Side-chain variants of a minibinder against an AMP-binding enzyme C-terminal domain

The target was an AMP-binding enzyme C-terminal domain-containing protein from unclassified Candidatus Hydrogenedentes. Its site comprised an exposed β-strand edge and the neighbouring helices and loops.

The target sequence, possibly a single domain of the protein, was: MFKTGGENVFPCEIETVLEAHPAVLYSAVIAAPDNIYDEVAHAHVMVVPGAKVTVEELEAWCREHLASFRVPRILRIHPSLPLLASGKVDKLRLREMTEET

The starting minibinder, 93 residues long, was: SLPLYIKRRVERVVREALRENGLEEVEFSVDASIDGDNLRVAISLKYKDWGFSAVANLPFRLIIREGRVDEDKVVEYVNEILNEVIREIKALQ

Every structure and binding outcome described here came from computational prediction, and none was measured.

In the starting model, Gly51, Ser53 and Val55 of the binder's third strand formed backbone hydrogen bonds with target Ile77, Leu75 and Arg73, respectively. The binder's second strand faced the target helix bearing Glu56, Glu59 and Arg63, while its second helix reached target Ile36, Ile74 and Arg76. Each candidate carried one binder mutation and was compared with the reference, meaning the best design so far, initially the starting sequence.

Against the reference, R40K likely lost on binding, and by a wide margin. Arg40, on the binder's second strand, had formed a salt bridge with target Glu59 and rested against target Arg63 despite their like charges. With lysine, the binder could not be placed reliably on the target. Positive charge alone thus seemed insufficient, and the reach or flat guanidinium group of arginine may have mattered. Arg40 was retained.

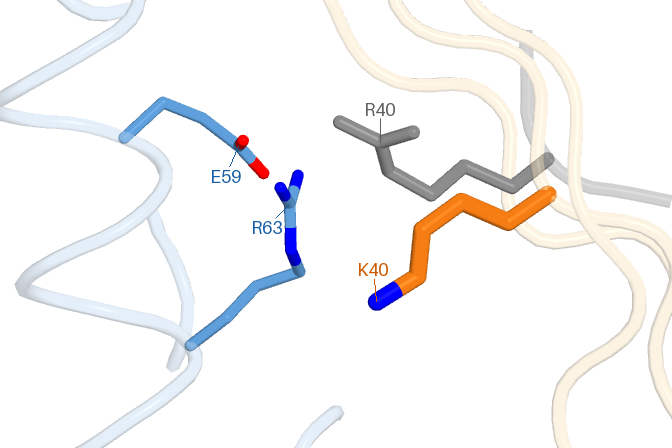
The R40K mutation, with the old side chain in gray, the new one in orange, and target Glu59 and Arg63 in blue. These views use one predicted model apiece and draw its polar contacts as dashes; the discussion ignores those that don't recur across predictions.

In the D35E candidate, predicted recognition of the target was essentially unchanged. Asp35, on the binder's first strand, had only grazed target Arg63, whereas the longer glutamate formed a salt bridge with it. The cost of desolvating and ordering flexible side chains may have offset the attraction, and the mutation was not carried forward.

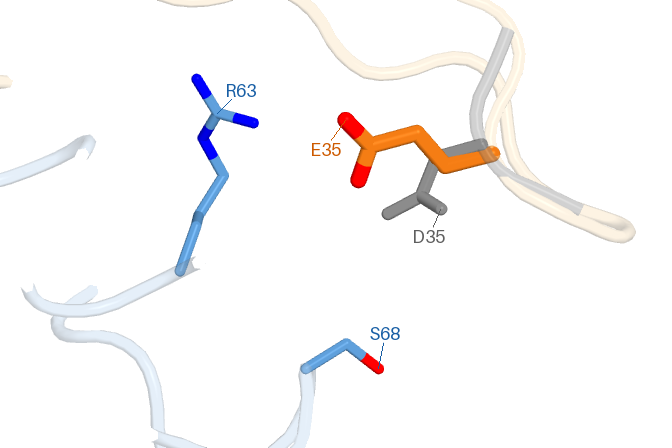
The D35E mutation beside target Arg63 and Ser68.

For the S53R candidate, predicted affinity rose far above that of the reference. Binder Ser53, on the pairing strand, had contacted target Val55. Arginine preserved this contact and the backbone bond to target Leu75, while extending along target Glu56 and Glu59 and forming a salt bridge with the latter. It plausibly suited this surface by offering an aliphatic stem to the valine and a positive tip to the acidic helix. Elsewhere, binder Asn57 settled against target Tyr37, and binder Glu84 gained a salt bridge to target Arg76. This candidate became the reference.

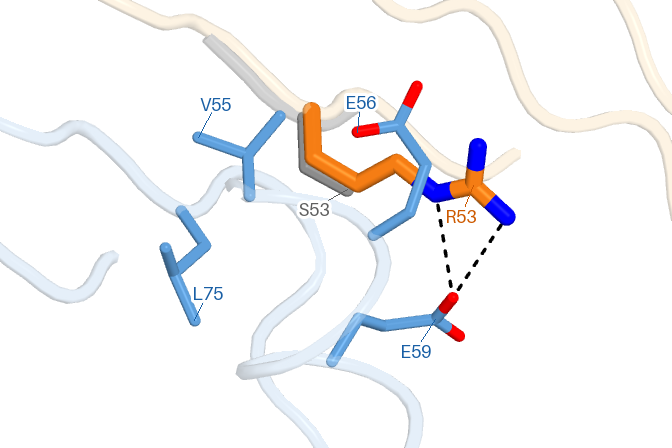
The S53R mutation with target Val55, Glu56, Glu59 and Leu75.

Carrying Y77M, the binder was impaired in predicted binding. Methionine, like the tyrosine it replaced on the second helix, touched target Ile36, but binder Asn57 and Pro59 no longer lay against target Tyr37. The rigid aromatic ring may have helped seat this target loop in a way that a flexible chain could not, and Tyr77 was kept.

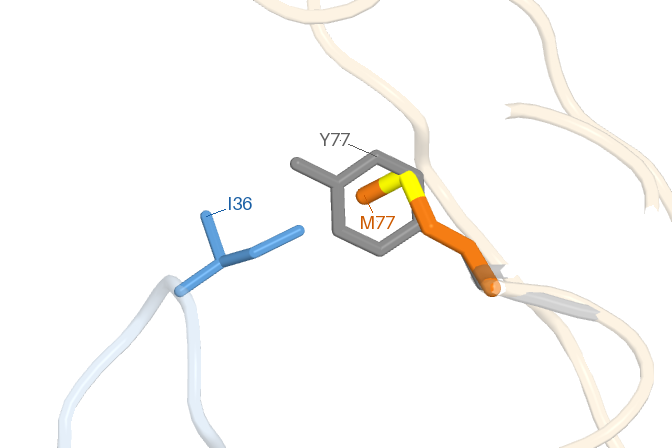
The Y77M mutation next to target Ile36.

The E88Y candidate was predicted to engage the target less strongly than the reference did. Glu88, on the binder's second helix, had formed a salt bridge with target Arg76. Tyrosine instead leaned on target Arg76 and Thr98, and binder Pro59 lost contact with target Tyr37. The added packing apparently did not repay the loss of the charge pair, and the mutation was set aside.

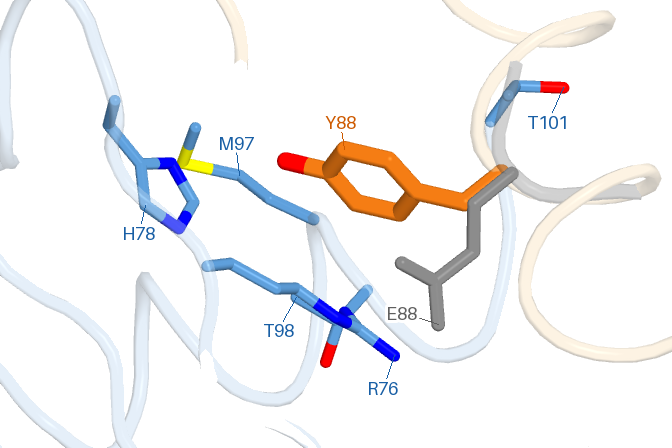
The E88Y mutation among target Arg76, His78, Met97, Thr98 and Thr101.

In a word, the prediction for E84Y was worse. Glu84, a helical turn earlier in the binder, had also paired with target Arg76, and tyrosine exchanged that salt bridge for contact with target Ile74. Either the lost charge or an awkward fit of the large ring could have been responsible. The reference stayed as it was.

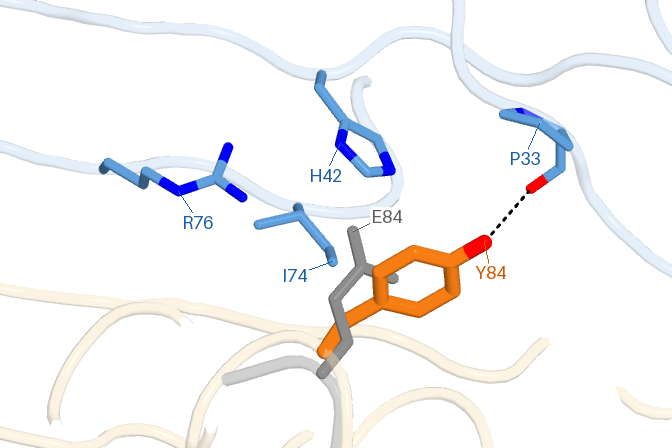
The E84Y mutation with target Pro33, His42, Ile74 and Arg76.

Compared with the reference, E88V likely lost heavily on binding. The salt bridge from binder Glu88 to target Arg76 gave way to a marginal contact. Valine supplied neither the charge of glutamate nor the broad surface of tyrosine, which may explain why it fared worse than both. It was not adopted.

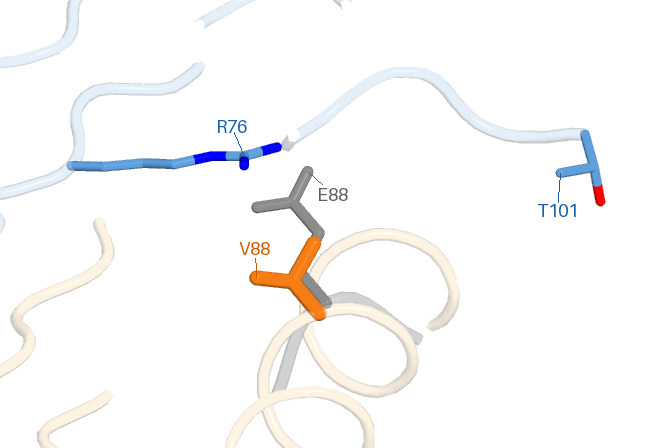
The E88V mutation near target Arg76 and Thr101.

In the S44I candidate, modelled recognition of the target was far poorer. Ser44, on the binder's second strand, had sat against target Glu56 and hydrogen-bonded to it. The mutant gave no dependable model of the complex, so its contacts could not be read. A branched hydrocarbon would be expected to remove the hydrogen bond and might crowd the carboxylate. Serine remained in place.

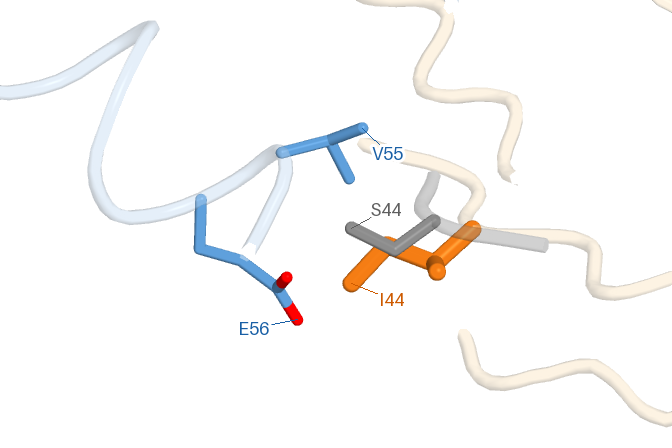
The S44I mutation beside target Val55 and Glu56.

For the L62Y candidate, predicted affinity stayed about level with the reference. Both leucine and tyrosine at this binder loop position lay against target Ile36, suggesting that either could cover its nonpolar surface. Binder Arg40 and Asn57 lost their packing against target Arg63 and Tyr37, respectively, without evident cost. Leucine was retained.

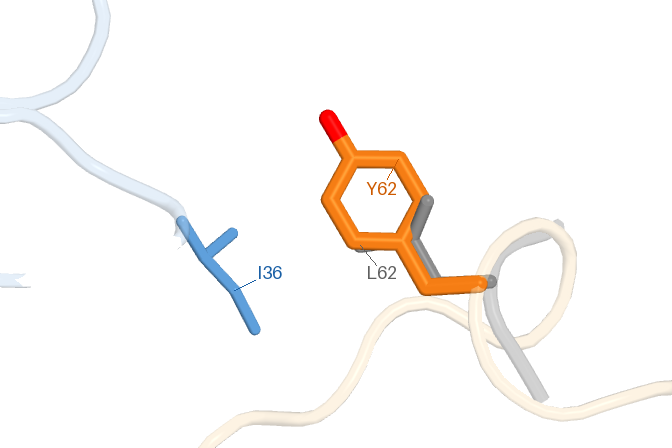
The L62Y mutation alongside target Ile36.

With R53Y, the binder was weaker than the reference in computed binding. Like arginine, tyrosine on the third strand covered target Val55, Glu56 and Glu59 and kept the backbone bond to target Leu75, but it could not form the salt bridge to Glu59. Binder Ala54 gained contact with target Ile74, while binder Pro59 parted from target Tyr37. The comparison suggested that arginine contributed through charge as well as bulk, and Arg53 stayed.

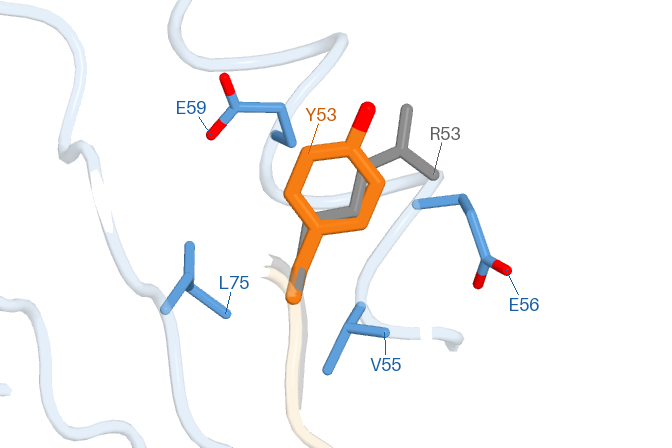
The R53Y mutation with target Val55, Glu56, Glu59 and Leu75.

The R87D candidate was expected to engage the target about as strongly as the reference did. Arg87, on the binder's second helix, had merely brushed target Thr101, and aspartate made no persistent contact. Packing between binder Asn57 and target Tyr37 was also lost. The position seemed peripheral enough to tolerate a charge reversal, which was not carried forward.

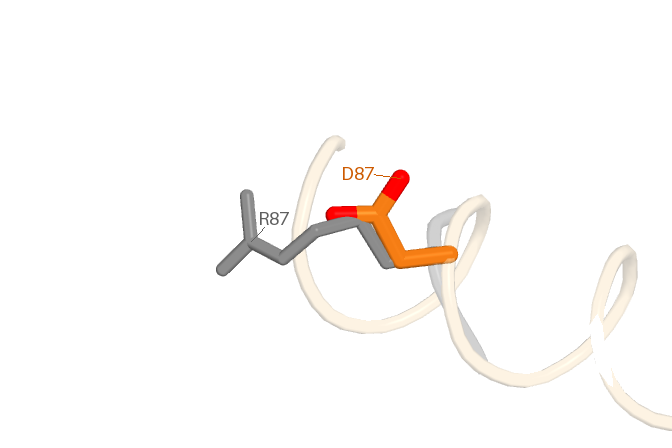
The R87D mutation, with no target residue near enough to be drawn.

Put briefly, the prediction for R53K was far worse. Binder Arg53 had spanned target Val55, Glu56 and Glu59, but with lysine no trustworthy bound arrangement emerged. Since uncharged tyrosine had cost less, charge could not be the whole explanation. The broad, planar end shared by arginine and tyrosine may have mattered, although there were no contacts to confirm this. Arginine was again kept.

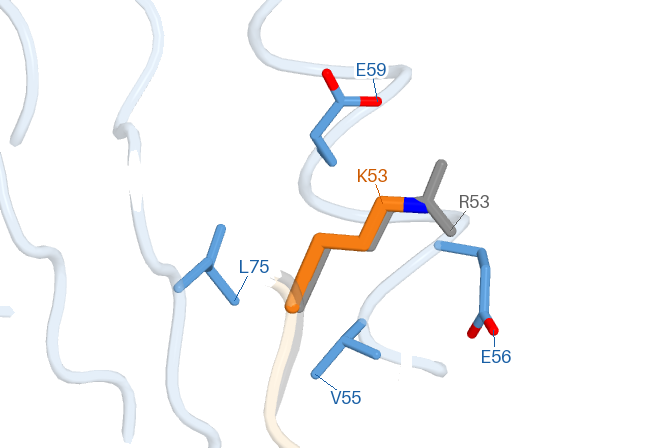
The R53K mutation among target Val55, Glu56, Glu59 and Leu75.

Against the reference, N57L likely won on binding, and by a wide margin. Asn57, on the binder's third strand, had rested on target Tyr37. Leucine kept the backbone hydrogen bond to that residue but packed against target Arg73, and binder Val85 came into contact with target Ile74. A nonpolar side chain probably suited the aliphatic stem of the target arginine better than an amide did. This candidate, containing S53R and N57L, became the reference.

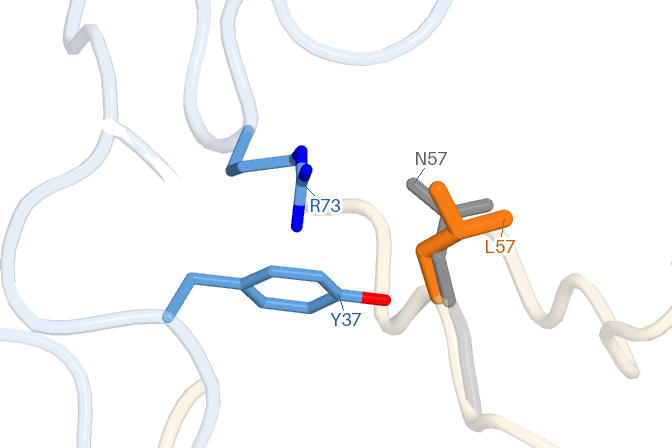
The N57L mutation with target Tyr37 and Arg73.

In the A91R candidate, predicted recognition of the target remained much the same. Ala91, late in the binder's second helix, had no consistent partner in the reference. Arginine reached target Glu100, though without a salt bridge, and binder Glu88 added packing against target Arg76. These contacts near the rim appeared to be worth little, and alanine was retained.

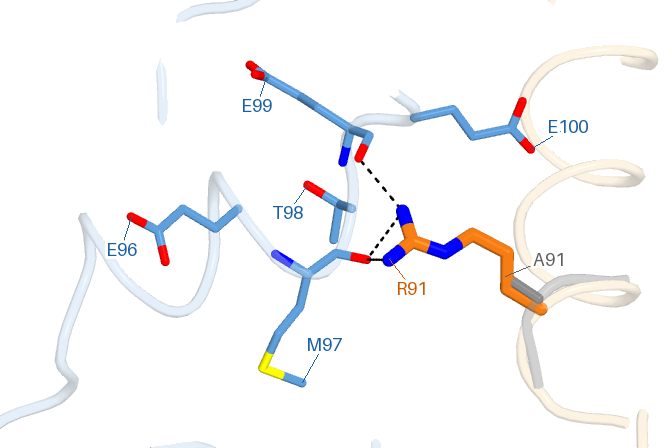
The A91R mutation near target Glu96, Met97, Thr98, Glu99 and Glu100.

For the E84I candidate, predicted affinity rose relative to the reference. Binder Glu84 had by now both touched target Ile74 and formed a salt bridge with target Arg76, and isoleucine kept only the former contact. A compact hydrocarbon plausibly matched Ile74 better, while binder Glu88 remained available to the arginine. The earlier loss with tyrosine therefore pointed more to shape than to charge, although that candidate had lacked N57L. E84I joined the reference.

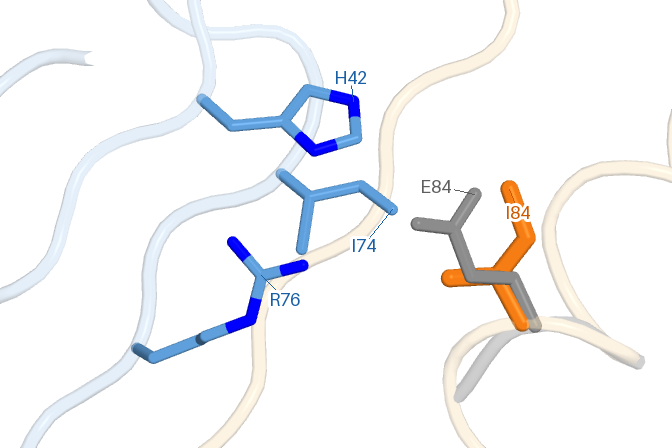
The E84I mutation beside target His42, Ile74 and Arg76.

Carrying G51R, the binder was severely impaired in predicted binding. Binder Gly51 had paired with the backbone of target Ile77. Arginine maintained that bond and added contacts with target Val55 and Ile77, but binder Ser44 lost its packing against target Glu56. The contacts alone did not explain so large a loss, though a bulky side chain may have strained the strand pairing. Glycine was kept.

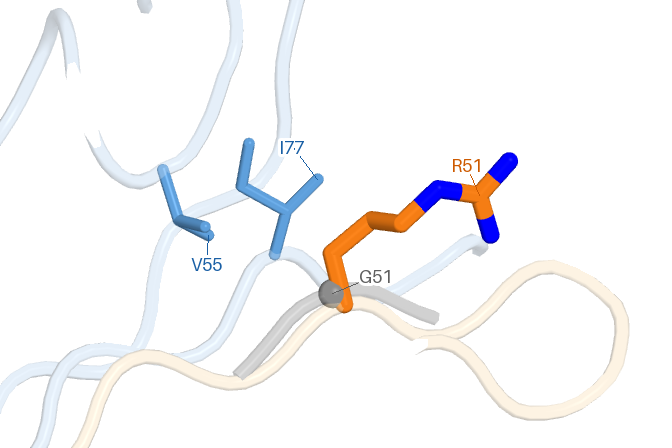
The G51R mutation next to target Val55 and Ile77.

The E88K candidate was predicted to engage the target far less strongly than the reference did. Lysine on the second helix put a positive charge beside target Arg76, where glutamate had formed a salt bridge. It found other partners, hydrogen-bonding to the backbone of target Thr98 and pairing with target Glu100. Binder Ser29 gained a hydrogen bond to target Glu56 and binder Val55 met target Arg73, while binder Val85 left target Ile74. Replacing attraction with repulsion at Arg76 probably outweighed the gains, and Glu88 was retained.

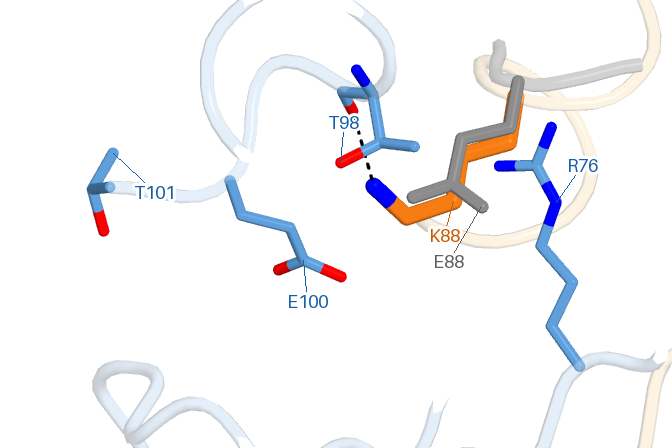
The E88K mutation with target Arg76, Thr98, Glu100 and Thr101.

The best design overall combined S53R, N57L and E84I. Its interface was modelled with confidence, and its predicted binding was far better than that of the starting design.

Its sequence was: SLPLYIKRRVERVVREALRENGLEEVEFSVDASIDGDNLRVAISLKYKDWGFRAVALLPFRLIIREGRVDEDKVVEYVNEILNIVIREIKALQ

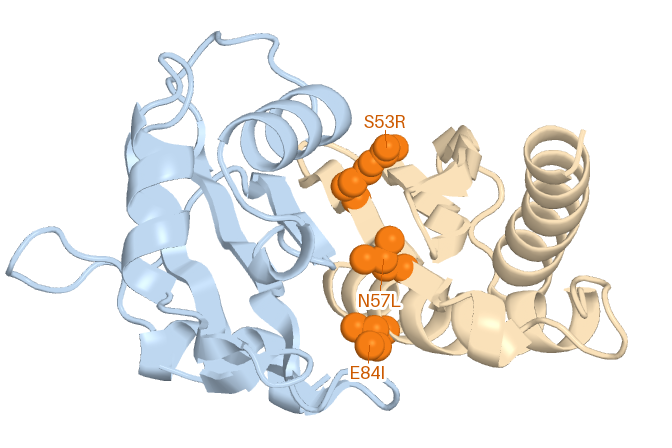
The whole final complex, with the target in pale blue, the binder in pale orange, and the side chains introduced by S53R, N57L and E84I as orange spheres.

Taken together, the predictions favored a binder whose strand paired with the target's edge through positions 51, 53 and 55, with glycine at 51. Facing the target's Glu56 and Glu59, they favored arginine at binder positions 40 and 53 and a small hydrogen-bonding serine at 44. Aliphatic side chains were preferred at binder positions 57 and 84, against target Arg73 and Ile74, and glutamate at 88, opposite target Arg76. Target Ile36 was best served by tyrosine at binder position 77, with either leucine or tyrosine at 62.

The predictions disfavored lysine in place of binder Arg40 or Arg53, tyrosine at 53 or 84, methionine at 77, the bulkier residues tried at 44 and 51, and every tested replacement of the acid at 88. Changes to charged residues at the peripheral binder positions 35, 87 and 91 left predicted binding about the same, even when they added a contact.